The binder covers a surface of the RNA methyltransferase RlmH from a Candidatus Woesearchaeota archaeon, where helices and neighbouring loops present hydrophobic side chains edged by charged ones.

Target sequence: MKTEIICVGRIKENYMKSAIDTYIERLRPYCKLEIIEVKDSDKEKESEKILELLEKRSNSKIITLSEEGDQFSSINFSENFKNQEQDLVFIIGGADGLTDKVKQASNKVLSLSGMTFLHDMARLFLIEQIYRSYKIIKGEPYHK

Starting minibinder, 73 residues: DEKKTRSHLAMMKLAMNAYAAGDPDSALIILNVLRGYVQKEYDNRDKKNKRWLRFAAAMLDITQATIDAIEAQ

Structure prediction before any mutation:
């Protein structure tokens, strides 16, 4: 199963790029994680580009990350990766957030921890939560 | 900057949670990123943001000490 992260803006710092590359490699036994960067512009243009990308992913489960979204535990979040029947697409907006159209196009809207994160840090936090999800799943007896 | 402060503290908490879960390699990855952001803020030396610079210097010291303590194990 494939997991994609659609995020607004580029990673500019080498230490962040290195950390993300490390987690992608750690995730390789569990899933293929891909990051799609949308050009940082105004909120409406970003929304239009995101919606175009989602049109090509009509069979995927769409999870938008927003400060207004529902909080989750690592255990509850891990359920998205257990017995997975669809590809996953996560959406992280730019500094000005996401439009209601993007949120309405999503199956879920989640908040990373109830804390405000700078949008470039949100990528690392999401990837760590994805990695933690697979560690949680591996720690459970597979035979339920 | 309140938002930056909360984000940096959240990243430290994330690293400490990974360490407490028995994953010091993840803790070091997250701390290295935190060190990079704090170092960049310190190096940019915004003259009108002296409170932020003092916070950044303290965060840099704490972050480095935490890295050193984990690596000494």
């Amino acid at each position: 199963m494939k997991t994609e992260i659609i995020c607004v803006g580029r990673i500019k710092e080498n230490y962040m790029k290195s950390a993300i590359d490390t987690y992608i490699e750690r995730l390789r036994p569990y899933c293929k994680l891909e990051i799609i960067e949308v050009k940082d512009s105004d909120k409406e243009k970003e929304s239009e580009k995101i919606l175009e990308l989602l049109e090509k992913r009509s069979n995927s489960k769409i999870i938008t990350l927003s400060e207004e979204g529902d909080q989750f535990s690592s255990i509850n979040f891990s359920e998205n990766f257990k017995n997975q029947e669809q590809d996953l697409v996560f959406i992280i907006g730019g500094a000005d957030g996401l439009t209601d159209k993007v949120k309405q196009a999503s199956n879920k809207v989640l908040s990373l921890s109830g804390m405000t994160f700078l949008h470039d840090m949100a990528r690392l936090f999401l990837i760590e939560q994805i990695y933690r999800s697979y560690k949680i799943i591996k720690g459970e007896p597979y035979h339920k | 900057d309140e938002k930056k402060t909360r984000s940096h503290l959240a990243m430290m908490k994330l690293a400490m949670n990974a360490y407490a879960a028995g994953d010091p390699d993840s803790a070091l990855i997250i701390l290295n990123v935190l060190r990079g952001y704090v170092q960049k803020e310190y190096d940019n030396r915004d003259k009108k943001n002296k409170r932020w610079l003092r916070f950044a210097a303290a965060m840099l010291d704490i972050t480095q000490a935490t890295i050193d303590a984990i690596e000494a194990q």

Initially, the binder's first helix lies along target T116, F117, L118, M121 and F125, while its second faces target Y15, M16, Y23 and R26. All structures and outcomes here are model predictions; none comes from an experiment. Each design mutates the current lead, at first the starting binder, and is compared with it.

## Design 1

Problem: In helix 1, binder K3 rests against target T116 and L118. What does K to A at position 3 do?

Solution: Predicted affinity falls, so the lead stays. Alanine only grazes T116, probably being too short to replace lysine's hydrocarbon stem.

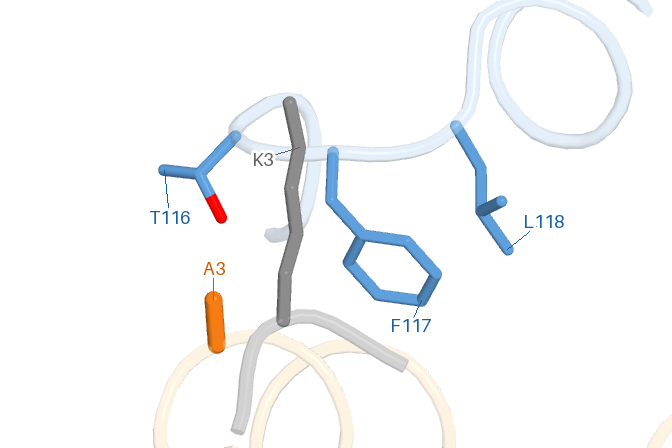
K to A at position 3 near target T116, F117 and L118, with the old side chain gray, the new orange and the target blue. In every panel, a dashed line is a polar contact in that particular model; some don't hold up in repeat predictions, and the text doesn't count them.

## Design 2

Problem: Helix 1 takes H to Y at position 8 and K to R at position 13. The old residues graze target M121 and M115, respectively. What follows?

Solution: Predicted affinity rises, and this becomes the current lead. Binder Y8 packs against M121, while R13 has no lasting contact. The aromatic packing may explain the gain, but neither mutation is tested alone.

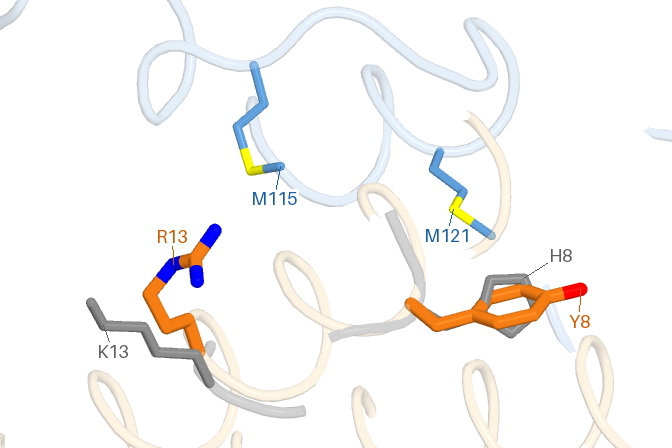
Mutations at positions 8 and 13, with target M115 and M121.

## Design 3

Problem: Binder M11, in helix 1, lies against target M121 and F125. How does M to Y at position 11 fare?

Solution: It is expected to help and is carried forward. Tyrosine packs against M121 and L124 and hydrogen-bonds to the M121 backbone, plausibly adding a polar anchor within a greasy patch. Binder K4 now reaches target L118, though A10 loses target F125.

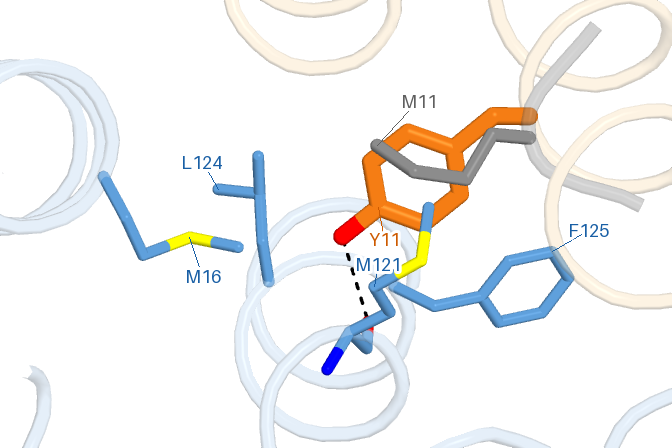
M to Y at position 11, with target M16, M121, L124 and F125.

## Design 4

Problem: Binder T63, in helix 3, makes no steady target contact. Does T to I at position 63 matter?

Solution: Predicted affinity holds level, and the lead stays. Isoleucine likewise remains off the interface.

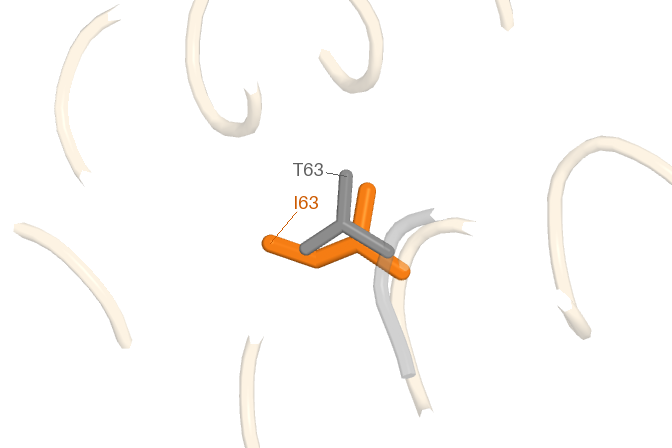
T to I at position 63, with no target residue close enough to draw.

## Design 5

Problem: Binder K4, in helix 1, leans on target L118. What about K to Y at position 4?

Solution: Predicted affinity falls sharply, and the mutation is dropped. No reliable pose emerges, so contacts cannot explain the loss.

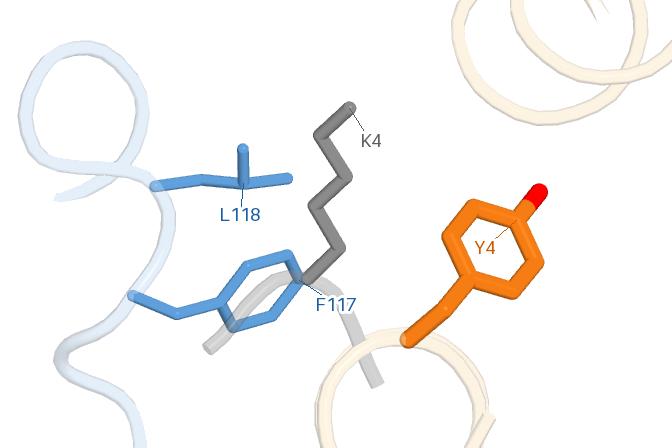
K to Y at position 4, with target F117 and L118.

## Design 6

Problem: K to A at position 3 joins K to Y at position 4. Both lysines touch target L118, and K3 also meets T116 and F117. What happens?

Solution: The pair is expected to hurt badly and is discarded. Binder Y4 reaches F117, but A3 merely brushes T116, S7 loses its hydrogen bond to the L118 backbone, and Y8 leaves target M121. The ring may unsettle helix 1.

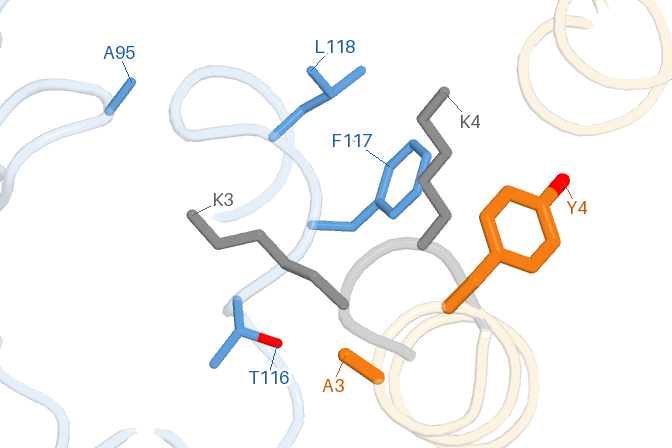
Mutations at positions 3 and 4, with target T116, F117 and L118.

## Design 7

Problem: Binder K4 contacts target L118. How does K to R at position 4 compare?

Solution: Predicted affinity is essentially unchanged, so lysine stays. Arginine also rests on L118, suggesting that either long, flexible, positive side chain fits.

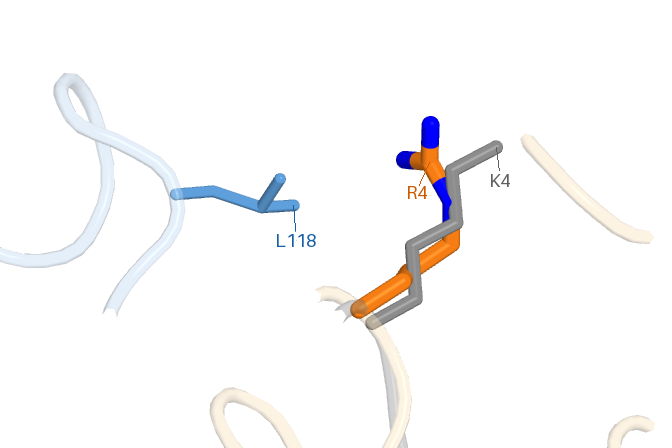
K to R at position 4, with target L118.

## Design 8

Problem: Binder L14, in helix 1, packs against target F125 and E128. What does L to I at position 14 bring?

Solution: Predicted affinity falls, and leucine stays. Isoleucine keeps both partners, so the contacts offer little explanation. Its branching near the backbone may suit this helix less well.

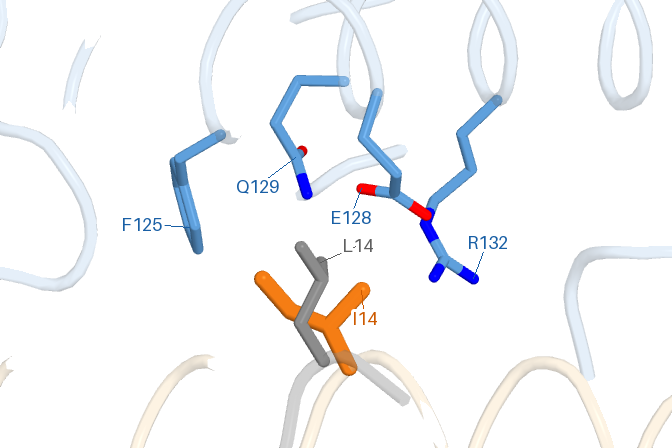
L to I at position 14, with target F125, E128, Q129 and R132.

## Design 9

Problem: In helix 2, binder N32 skims target Y15. What comes of N to V at position 32?

Solution: The lead stays, as predicted affinity hardly moves. Valine makes no steady contact, so the original touch probably contributes little.

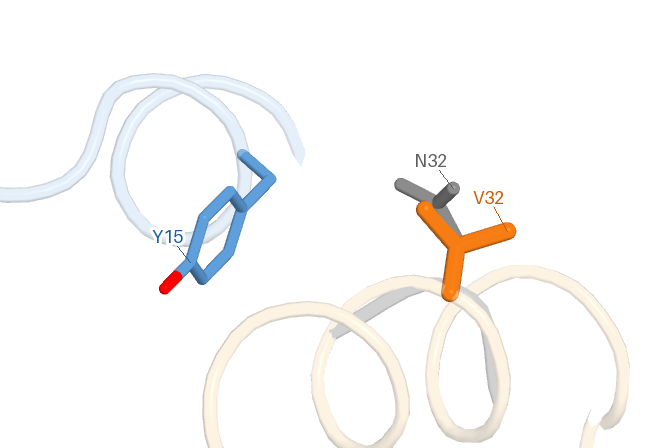
N to V at position 32, with target Y15.

## Design 10

Problem: Binder Y11 packs against target M121 and L124 and hydrogen-bonds to the M121 backbone. How does Y to W at position 11 fare?

Solution: Predicted affinity falls steeply, and tyrosine stays. Tryptophan adds target M115 and F125 but loses the hydrogen bond, while binder K3 and K4 leave target L118. The larger ring may displace the helix's beginning.

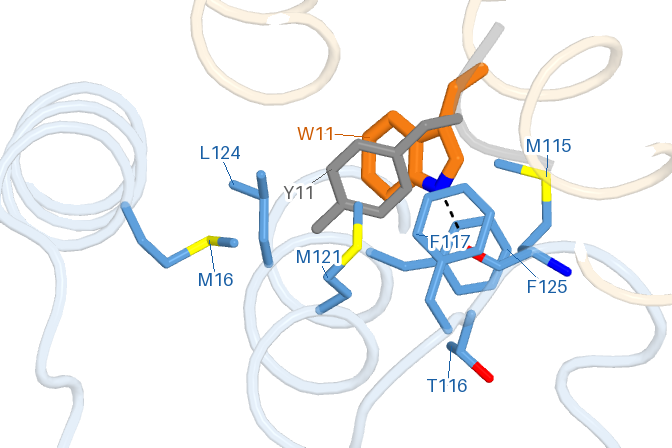
Y to W at position 11, with target M115, M121, L124 and F125.

## Design 11

Problem: K to Y at position 4 comes with R to T at position 45. Binder K4 touches target L118, while R45, in a loop, has no steady contact. What results?

Solution: This is expected to hurt greatly and is set aside. Binder Y4 packs against target F117 and L118, K3 loses both, and S7 switches backbone partners. T45 stays off the interface. Tyrosine is the likely cause, given its effect alone.

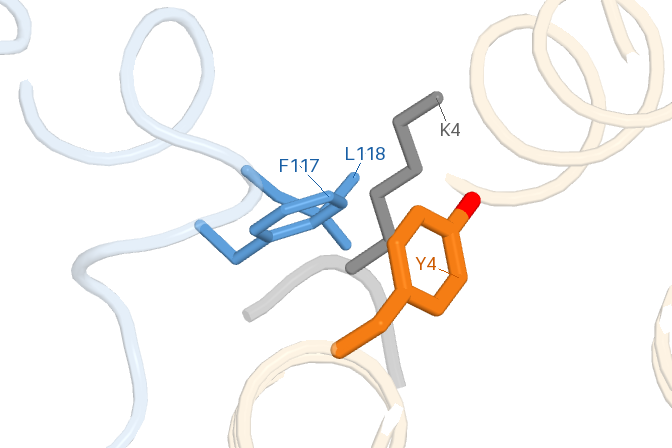
K to Y at position 4, with target F117 and L118.

## Design 12

Problem: Binder G22, in a loop, grazes target Y142 and H143, and binder S26, in helix 2, hydrogen-bonds to target Y23 and R26. What follows G to I at position 22 with S to Q at position 26?

Solution: Predicted affinity falls sharply, leaving the lead unchanged. With no trustworthy pose, the cause is uncertain, though either larger residue might crowd this corner.

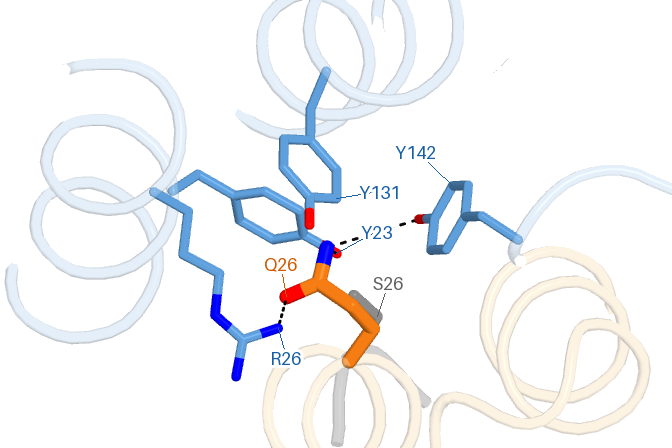
S to Q at position 26, with target Y23, R26 and Y142.

## Design 13

Problem: Helix 1 takes L to M at position 14 and A to K at position 18. Binder L14 contacts target F125 and E128, and A18 brushes E128 and R132. What happens?

Solution: The combination is expected to hurt severely and is dropped. Its pose is too uncertain to explain why or to implicate either mutation.

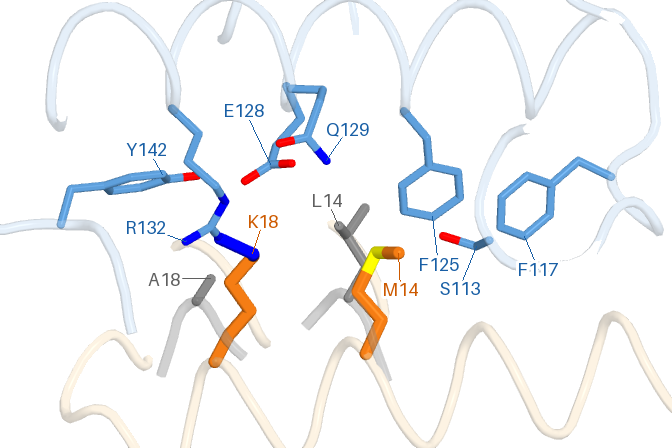
Mutations at positions 14 and 18, with target F125, E128 and R132.

## Design 14

Problem: Y to M at position 11 accompanies T to I at position 63. Binder Y11 hydrogen-bonds to target M121 and packs against it and L124, while T63 has no steady contact. What is the effect?

Solution: Predicted affinity falls, so the lead stands. Methionine keeps the packing without the hydrogen bond. Since I63 is neutral alone, losing tyrosine is probably responsible.

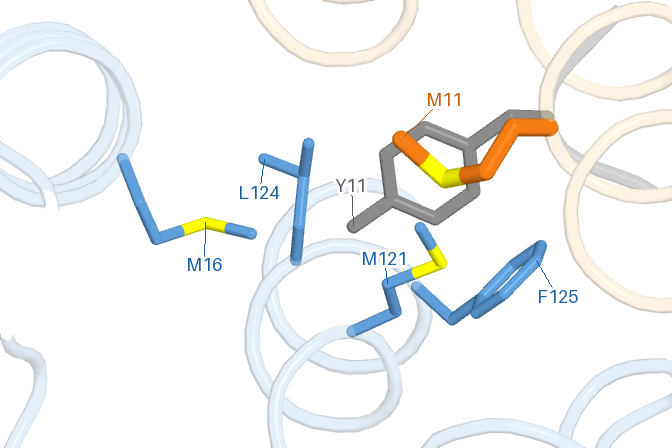
Y to M at position 11, with target M121, L124 and F125.

## Design 15

Problem: Helix 1 takes R to D at position 6 and N to Q at position 17. Binder R6 rests on target M115, and N17 has no regular partner. How does this fare?

Solution: Predicted affinity falls a long way, and neither is kept. Binder D6 still meets M115, and Q17 grazes target R132. The charge reversal might matter, but the contacts leave the loss unexplained.

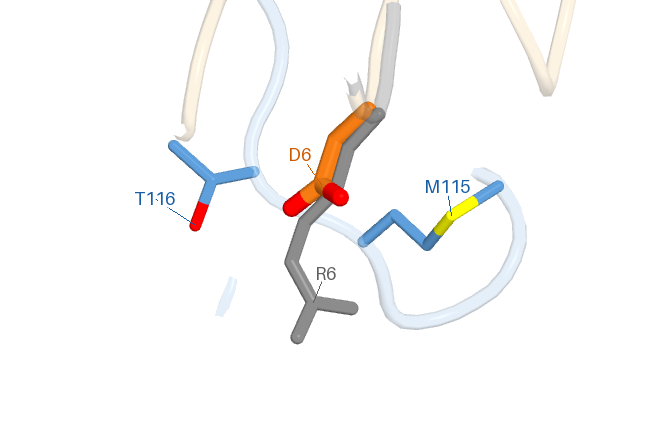
R to D at position 6, with target M115 and T116.

## Design 16

Problem: In helix 1, binder L14 contacts target F125 and E128, and A21 contacts target Y142. What about L to R at position 14 with A to D at position 21?

Solution: They are expected to hurt heavily and are discarded. The binder sits differently, with neither new residue in steady contact. Charges facing aromatic rings may be costly at either site.

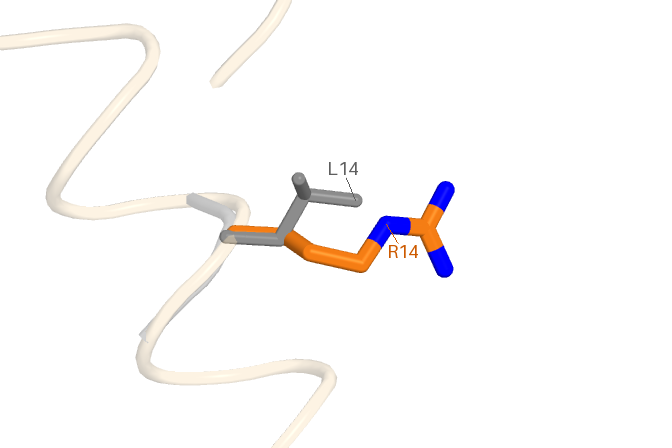
L to R at position 14, with the old binder laid onto the new pose and no target residue close enough to draw.

## Design 17

Problem: Helix 2 takes S to D at position 26 and L to V at position 34. Binder S26 hydrogen-bonds to target Y23 and R26, and L34 skims target M121. What results?

Solution: Predicted affinity falls markedly, and the lead stays. Binder D26 forms a salt bridge with target R26 but loses the Y23 hydrogen bond, V34 loses contact, and K3 and K4 leave target L118. Either mutation could be shifting the binder.

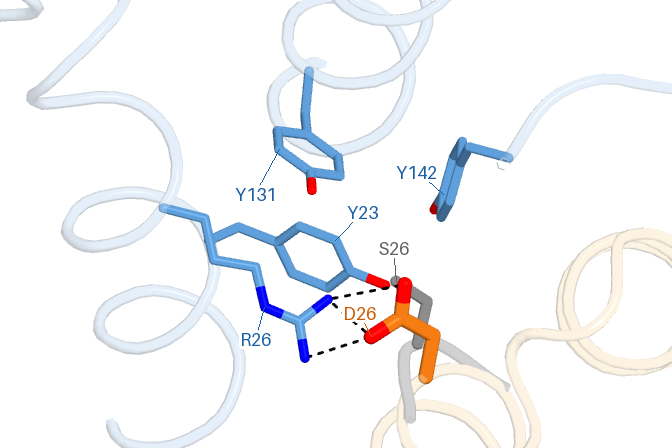
S to D at position 26, with target Y23, R26 and Y142.

## Design 18

Problem: In helix 2, binder I29 contacts target A19 and Y23, while Y37 packs against target E13, Y15, M16 and M121 and hydrogen-bonds to D120. What follows I to K at position 29 with Y to R at position 37?

Solution: Predicted affinity falls, and both are dropped. The pose changes, and neither new residue holds a contact, suggesting this largely hydrophobic stretch disfavors one or both charges.

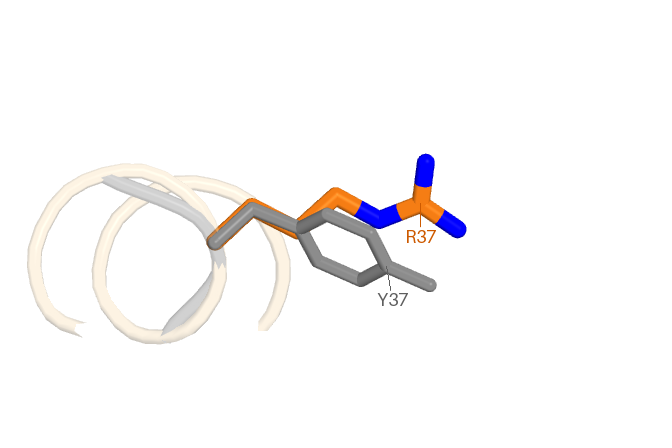
Y to R at position 37, with the old binder laid onto the new pose and no target residue close enough to draw.

## The overall lead

Design 3 is the best, carrying Y8, Y11 and R13. Its predicted affinity is far above the starting binder's, and its interface is modelled with confidence.

Final sequence: DEKKTRSYLAYMRLAMNAYAAGDPDSALIILNVLRGYVQKEYDNRDKKNKRWLRFAAAMLDITQATIDAIEAQ

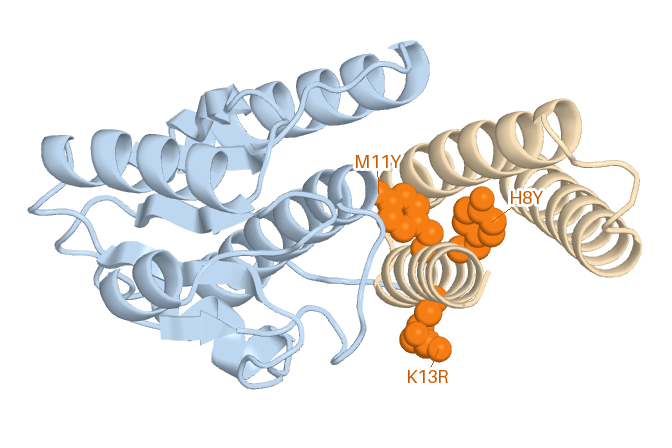
The final complex, with the target pale blue, the binder pale orange and side chains differing from the start as orange spheres.

## What this target wants

On binder helix 1, the predictions favor tyrosine at position 11, packing against target M121 and L124 while hydrogen-bonding to backbone, and leucine at 14 against target F125. Lysine at 3 and lysine or arginine at 4 suit the target loop around L118, whose backbone binder S7 also engages. Binder Y8 adds packing on M121, though its benefit is not separated from R13's.

On helix 2, the favored designs keep a small hydroxyl at 26 for target Y23 and R26, hydrophobic I29 and V33, and Y37 reaching target D120. Binder D23 and K40 form salt bridges with target R26 and E13. These preferences rest on modelled contacts or paired mutations, so they are less certain.

The predictions disfavor alanine at binder position 3, tyrosine at 4, tryptophan or methionine at 11, isoleucine at 14 and, more tentatively, charges replacing hydrophobic contacts. Extra contacts alone do not raise predicted affinity: a side chain seems to do best when it fits without dislodging its neighbours.